Client: The target is an MmcQ/YjbR family DNA-binding protein from Rikenellaceae: MDILDLREYVLSLPRAEETTPFDDATIVYKIAGKWFMVVDVEDLSHIVIHHPVERGIALRDEWREIVPAWHFNKRYWSSVRLDGDLPEAVVRELIRESYIFTIRHNVTPKARREELLRGAEIVAN

The starting nanobody, numbered sequentially: QVQLVESGGGLVQVGGSLRLSCVVSGSVSRIILMGWYRQAPGKRREMVADILSNGLTFYAGSVKGRFTISRDNAKKTSYLQMNNVKPEDTGVYYCRLLSGSEYWGQGTQVTVSS

In silico complex, binder last:
Amino acid sequence: MDILDLREYVLSLPRAEETTPFDDATIVYKIAGKWFMVVDVEDLSHIVIHHPVERGIALRDEWREIVPAWHFNKRYWSSVRLDGDLPEAVVRELIRESYIFTIRHNVTPKARREELLRGAEIVAN
Amino acid sequence: QVQLVESGGGLVQVGGSLRLSCVVSGSVSRIILMGWYRQAPGKRREMVADILSNGLTFYAGSVKGRFTISRDNAKKTSYLQMNNVKPEDTGVYYCRLLSGSEYWGQGTQVTVSS
Repeated sequence: MDILDLREYVLSLPRAEETTPFDDATIVYKIAGKWFMVVDVEDLSHIVIHHPVERGIALRDEWREIVPAWHFNKRYWSSVRLDGDLPEAVVRELIRESYIFTIRHNVTPKARREELLRGAEIVAN
Repeated sequence: QVQLVESGGGLVQVGGSLRLSCVVSGSVSRIILMGWYRQAPGKRREMVADILSNGLTFYAGSVKGRFTISRDNAKKTSYLQMNNVKPEDTGVYYCRLLSGSEYWGQGTQVTVSS
């Protein structure tokens, strides 16, 4: 699975921002200042994504490539391996789900959240 | 305080070559990404090429195989080698930097003449 194609996809999401908030090799993708995907430039074999608790349980049960994210709240964050058998289409959908979940769960105020969700539906269609 | 200074822009004939440079001055954190974007009149600014601190490169499909990005970490400099240029490569080229924050240069004009 090609990290170059995934980066292009992430940056196609409306108002997604690519940031380096730390003094290390961590890239954090944000929507309205809220984290939805994390990449370590020194280990491109996996990405970290955001999800509802129940979705994370289901994903880890279904896919051996999906495990709790170390150094994150494991209830809401999973590490997704890119060097296994996980289809690229699944990974793209998980990135989109992470982006949408982050808007719905973390973005305030409500009016801002609704604006962003309308933009995301346009791209999804 | 932090400044990105582009150079090397100008007039180039179709099929020719040009090399852009971006020098970072001032105190910055570790430079994770250096890149080049471009904007033609009436169009949106678009990514051209990016290079990560580990040497991994990304290219827009329209420049792949013709342009090469590189970086010299000791000099805090990125280079864009533009080969086999086309009229559609005309525009203002902006240097971009990710280093704790996002920084942009003021831009350098590239004009491809037939």

All structures and outcomes here are computed predictions, not measurements.

Take the binder mutations N54->V and F58->V. In CDR2, N54 lies against target V41 and hydrogen-bonds to its backbone, while F58 rests on target helix residues L4 and R7.

Consultant: Computed binding goes down, and the mutant has no reliable placement. Valine cannot make asparagine's side-chain hydrogen bond and has less reach than phenylalanine; either loss could matter. The starting design remains the incumbent.

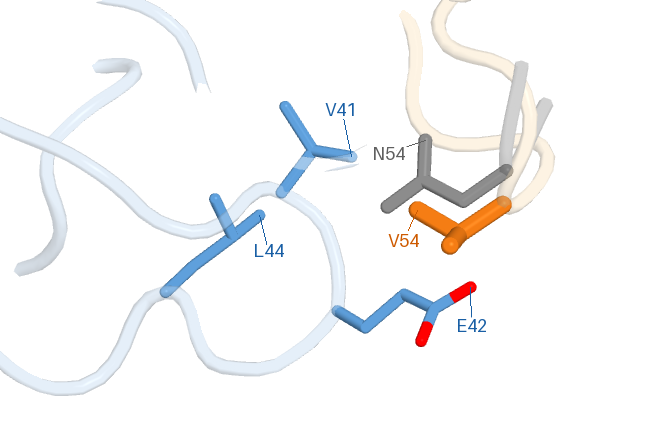
N54->V near target V41, E42 and L44, with the old side chain gray, the new orange and target residues blue. The close-ups each come from a single predicted structure, whose polar contacts are dashed; a bond that most other predictions lack is treated as absent in the text.

Client: What about L52->V with R96->Y? L52 contacts target V41. In CDR3, R96 forms a salt bridge with target E18 but sits near the like-charged target R7.

Consultant: Down goes computed binding, with no trustworthy pose. Tyrosine would remove the repulsion but also the salt bridge, and valine may be too short to reach V41.

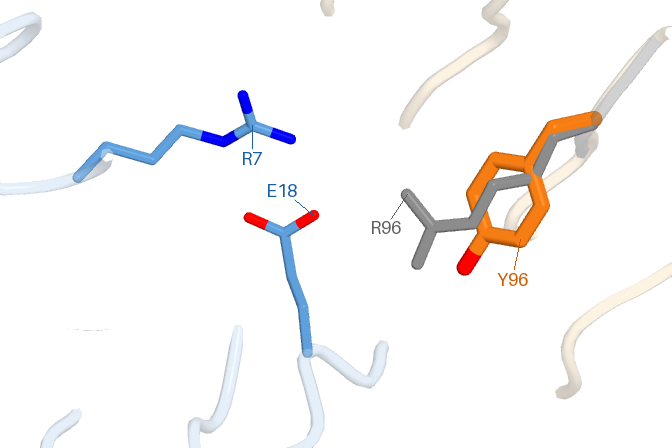
R96->Y overlaid on the incumbent's pose, beside target R7 and E18.

Client: And D50->Q with G100->D? D50 makes a salt bridge with target R7, and G100 hydrogen-bonds through its backbone to target T20.

Consultant: The pair lowers computed binding and leaves the docking uncertain. Glutamine gives up the charge pairing, while aspartate may bring negative charge too near the target's acidic loop.

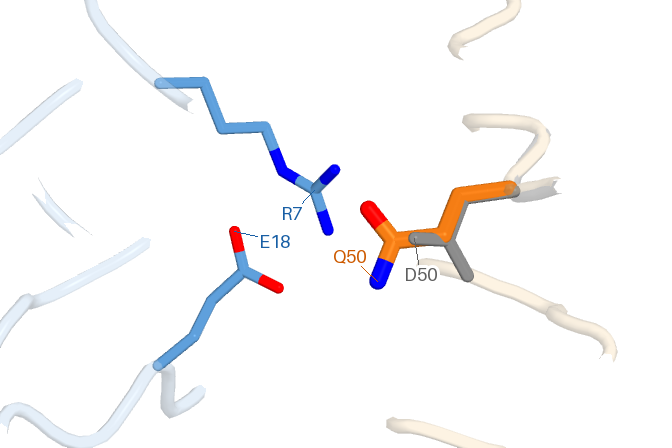
D50->Q overlaid on the incumbent's pose, beside target R7 and E18.

Client: Consider R30->K and L98->V. R30, in CDR1, forms a salt bridge with target E42, and L98 lies against target E18 and T20.

Consultant: Computed binding falls, and no dependable pose emerges. Lysine keeps the charge but lacks arginine's broad hydrogen-bonding tip, and valine may leave a gap over T20.

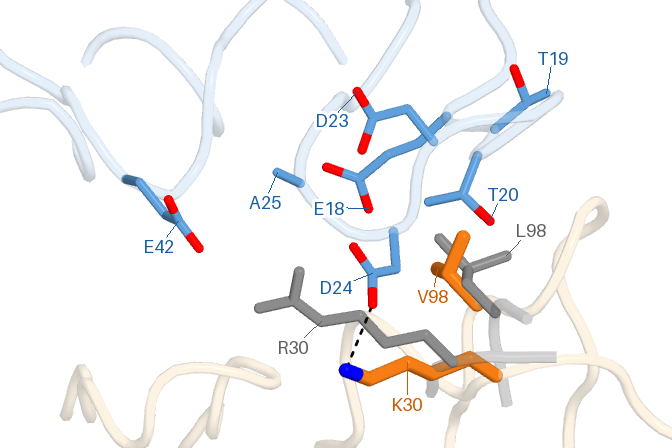
L98->V and R30->K with target E18, T20, D23, D24 and E42.

Client: Suppose R30->K, at that E42 salt bridge, comes with I32->Y. I32 nestles against target T20 and I27.

Consultant: That also sends computed binding down, without a settled pose. Tyrosine could crowd the space, though the lysine shared with the previous mutant could explain both results.

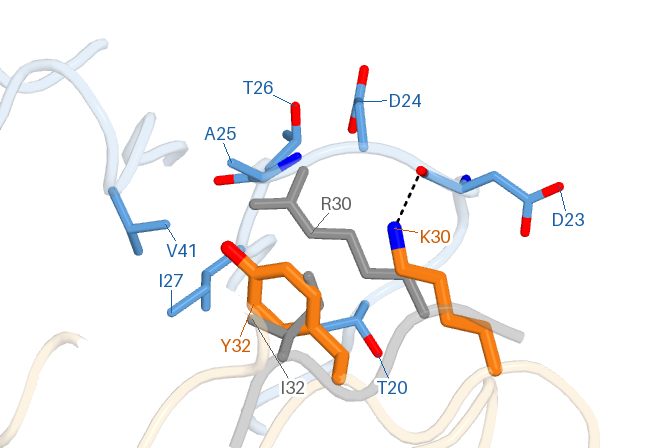
I32->Y and R30->K with target T20, D23, A25 and I27.

Client: How about L52->M and T57->I? L52 meets target V41, while T57 only grazes target L4.

Consultant: Computed binding holds about level, so the incumbent stays. M52 keeps the V41 contact, I57 remains peripheral, and binder I32 picks up target A25. Flexible, greasy methionine seems a fair substitute for leucine here.

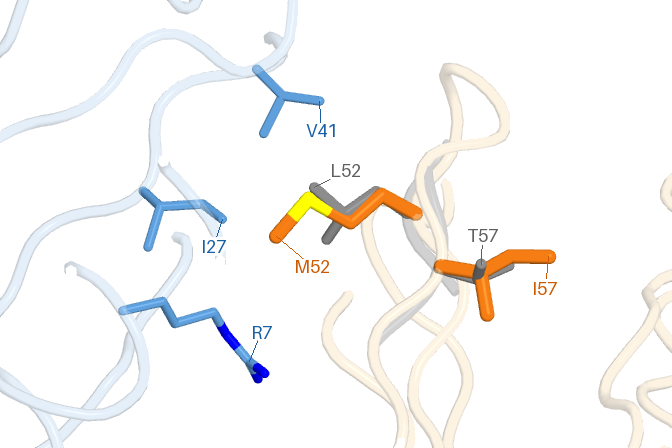
L52->M and T57->I with target R7, I27 and V41.

Client: What of S29->G with I32->V? S29 hydrogen-bonds to target D23, and I32 contacts target T20 and I27.

Consultant: Computed binding goes up, and both mutations enter the incumbent. G29 has no lasting contact, but V32 keeps T20 and I27 and adds target A25, while binder R30 settles against target D24 and A25. Smaller residues may let CDR1 sit closer, though neither can be credited alone.

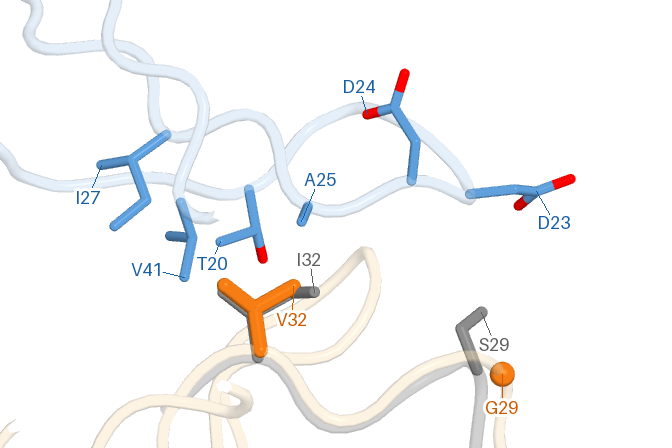
I32->V and S29->G with target T20, D23, D24, A25 and I27.

Client: Take N54->I and F58->I. N54 bonds to target V41's backbone, and F58 covers target L4 and R7.

Consultant: There is a steep drop in computed binding, with no credible pose. Like valine, isoleucine cannot supply the side-chain hydrogen bond at 54, and its early branching may fit poorly at 58.

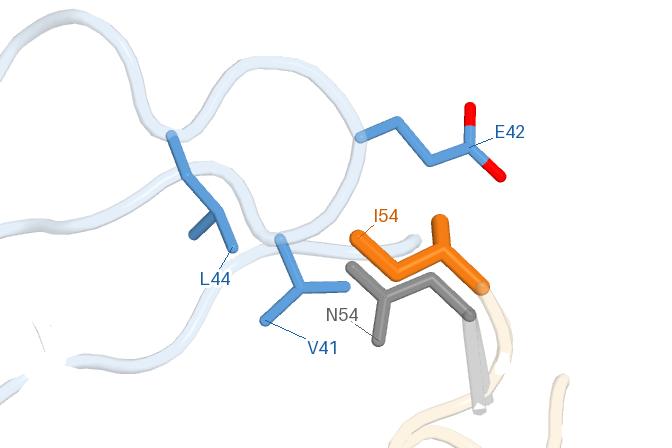
N54->I beside target V41, E42 and L44.

Client: And V32->M with T57->S? V32 touches target T20, A25 and I27, whereas T57 just brushes target L4.

Consultant: Computed binding goes far down, and the placement is unresolved. With 57 so peripheral, I suspect methionine is too long for the niche at 32, though serine could also unsettle CDR2.

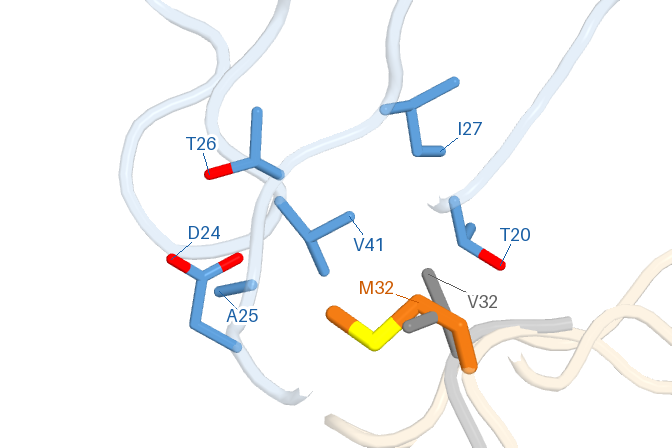
V32->M among target T20, A25, I27 and V41.

Client: What happens with N54->E and L56->I? N54 holds target V41's backbone, and L56 leans on target L4.

Consultant: Computed binding drops sharply, with no clear docking. Glutamate lacks asparagine's hydrogen-bond donor and could repel target E42. Isoleucine's different branching may also spoil the fit against L4.

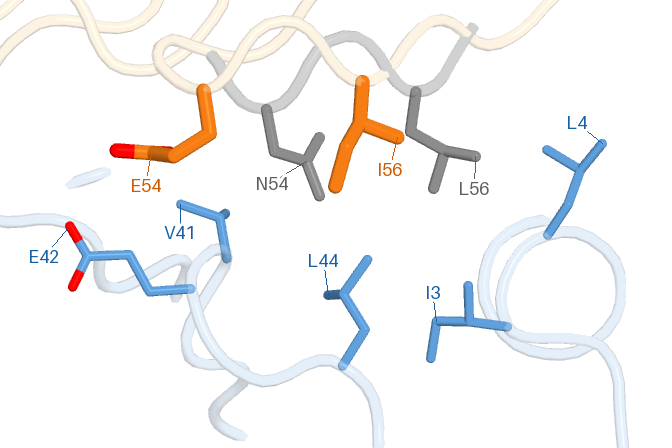
N54->E and L56->I with target L4, V41, E42 and L44.

Client: Consider L98->A and S101->F. L98 covers target E18 and T20, and S101 skims T20.

Consultant: A large fall in computed binding follows, and the pose is doubtful. Alanine removes most of leucine's contact surface, while phenylalanine may obstruct CDR3's approach to T20.

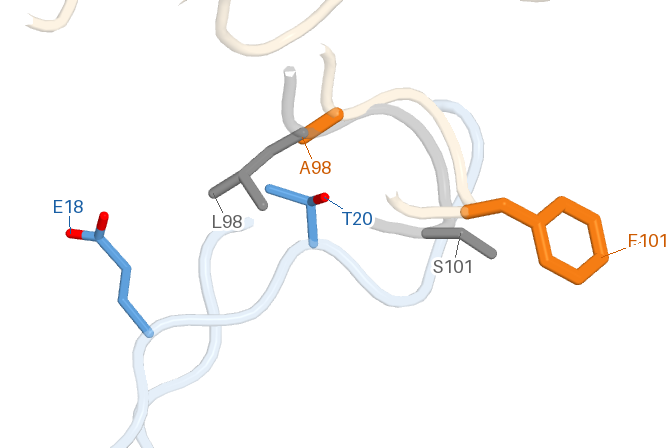
L98->A and S101->F beside target E18 and T20.

Client: How do V32->P and L52->F fare? V32 sits among target T20, A25 and I27, and L52 against target V41.

Consultant: They bring computed binding down. P32 retains only T20, while F52 reaches both I27 and V41. Binder R30 slips off target D24 and A25, and binder N54 no longer nestles against V41. Proline may distort CDR1, or the larger ring may displace its neighbours.

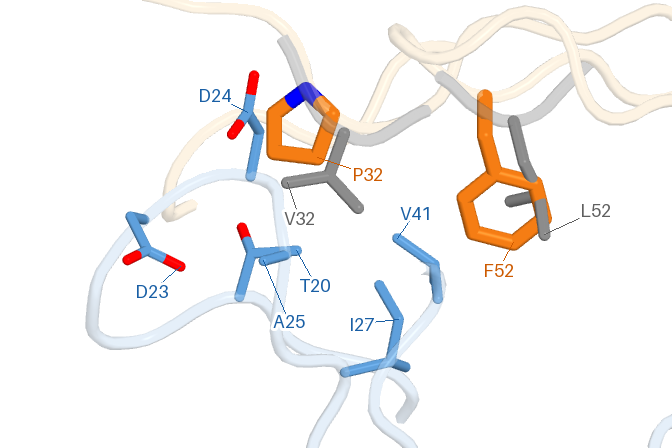
V32->P and L52->F with target T20, A25, I27 and V41.

Client: And S53->D with S101->L? S53 lightly touches target A25 and V41, as S101 does target T20.

Consultant: Computed binding goes down heavily, leaving no reliable pose. Aspartate adds negative charge to a binder facing an acidic surface, and leucine again puts bulk at 101. Lightly touching positions may still have little room.

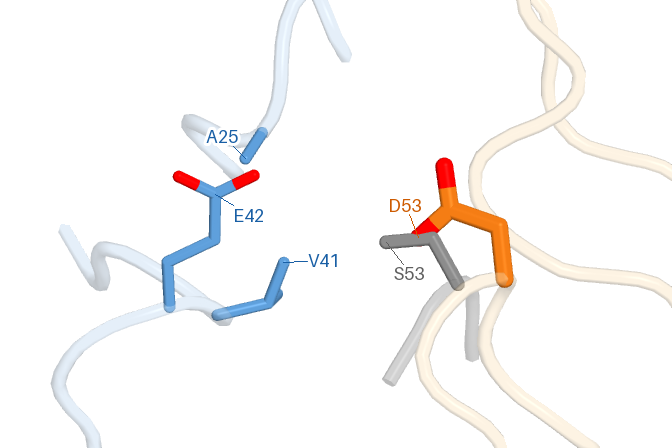
S53->D near target A25, V41 and E42.

Client: Take R30->A and L33->W. R30 lies along target D24 and A25 and pairs with target E42. L33 has only glancing contact with target R7 and E18.

Consultant: The mutant's computed binding is lower. W33 rests on R7 and hydrogen-bonds to E18, but A30 merely grazes target D23. Binder V32 loses A25, and binder N54 loses its hold on target V41. Tryptophan's gains apparently cannot offset the missing arginine, or its bulk shifts the binder.

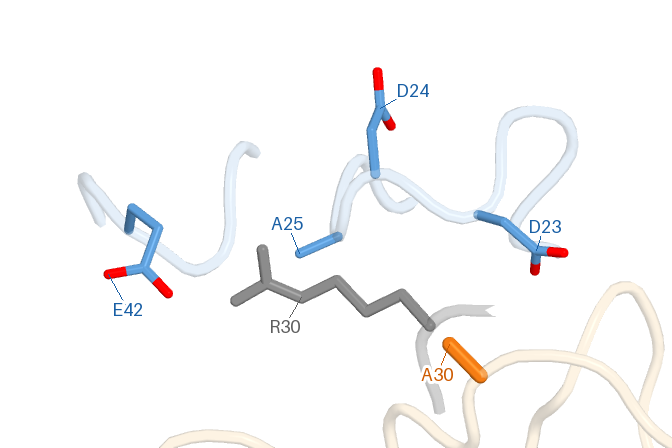
R30->A with target D23, D24, A25 and E42.

Client: What about L56->I and F58->Y? Both residues contact target L4, and F58 also meets target R7.

Consultant: Computed binding plunges, and the docking is uncertain. The added hydroxyl may not fit, but L56->I has now appeared in two sharply lower mutants, making it a suspect too.

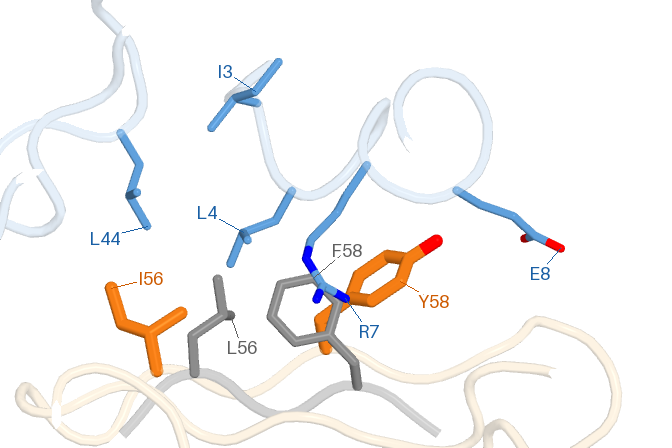
F58->Y and L56->I with target I3, L4, R7 and E8.

Client: Suppose G100->M comes with S101->G. G100 makes backbone hydrogen bonds with target T20, which S101 hardly contacts.

Consultant: Computed binding rises, and the incumbent takes both. M100 keeps a backbone-to-backbone bond with T20 and lies against target F22 and D23, while G101 adds its own backbone bond to T20. Binder R30 gains a backbone bond to D23, although it and V32 lose target A25. Glycine plausibly lets CDR3 draw close, with methionine covering F22 in a way aspartate could not.

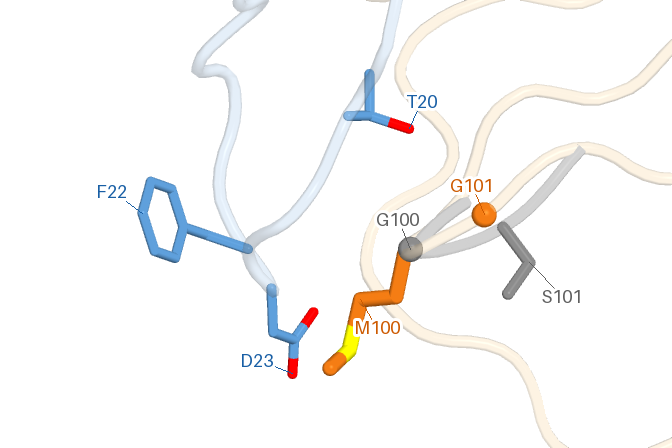
G100->M and S101->G beside target T20, F22 and D23.

Client: And L33->P with S53->R? L33 brushes target R7 and E18, and S53 brushes target V41.

Consultant: Here computed binding goes a long way down, with no convincing pose. Proline may disrupt the backbone at 33. Both charges at 53 have now accompanied large losses, so size could be the issue there, though the partner mutations cloud this.

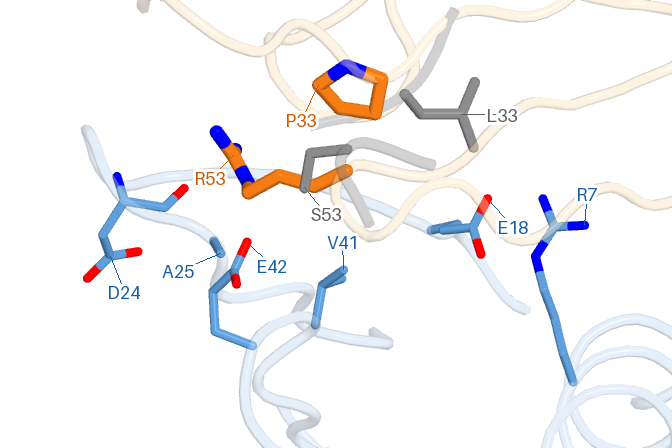
S53->R and L33->P overlaid on the incumbent's pose, with target R7, E18, V41 and E42.

Client: What of L33->I with F58->Q? L33 skims target R7 and E18, and F58 rests on target L4 and R7.

Consultant: Up goes computed binding, and both mutations are kept. I33 contacts target I27, and binder V32 regains target A25. Q58 still lies against L4 while hydrogen-bonding to its backbone and to R7. A flexible amide seems suited to this partly polar helix face, although I33 may share the credit.

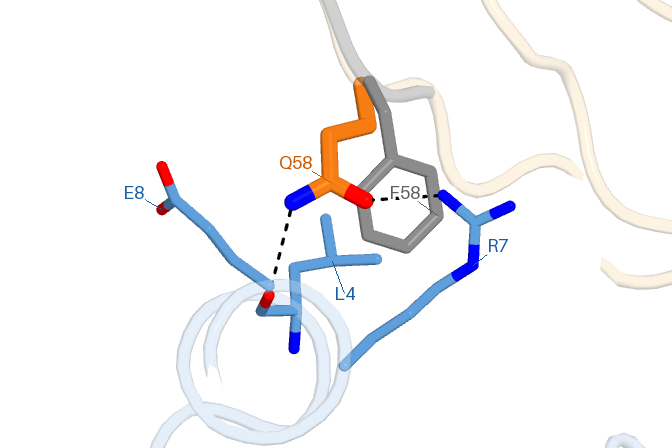
F58->Q beside target L4, R7 and E8.

Client: Which design is best overall?

Consultant: This incumbent, carrying S29->G, I32->V, L33->I, F58->Q, G100->M and S101->G. Its computed binding is far above the start's, and its interface is predicted with confidence: QVQLVESGGGLVQVGGSLRLSCVVSGSVGRIVIMGWYRQAPGKRREMVADILSNGLTQYAGSVKGRFTISRDNAKKTSYLQMNNVKPEDTGVYYCRLLSMGEYWGQGTQVTVSS

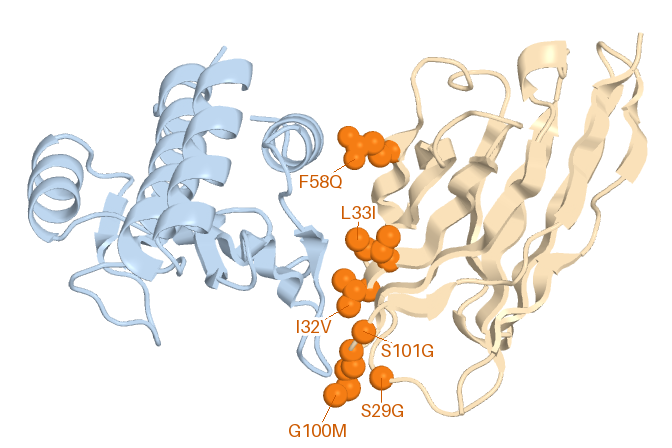
The whole final complex, with the target pale blue, the binder pale orange and side chains that differ from the start as orange spheres.

Client: So what does this target want from a binder?

Consultant: In CDR1, the predictions favor arginine at 30, reaching target D23, D24 and E42, and compact branched residues at 32 and 33 against the target's T20, A25 and I27 patch.

In CDR2, they favor leucine or methionine at 52 and asparagine at 54 for target V41 and its backbone. Facing the target helix, they favor aspartate at 50 for R7, leucine at 56 for L4, and glutamine at 58 for both.

In CDR3, they favor leucine at 98 over target E18 and T20, methionine at 100 against target F22, and glycine at 101, with the backbone of 99 to 101 bonding to T20. Binder R96 is less clear, since it ends up near target R7 without its original E18 salt bridge.

The predictions disfavor long or aromatic residues at 32, proline at 32 or 33, charged replacements at 53, bulk at 101, and giving up R30, N54, L56 or L98. Because every mutant carries a pair of mutations, each of these preferences remains an inference.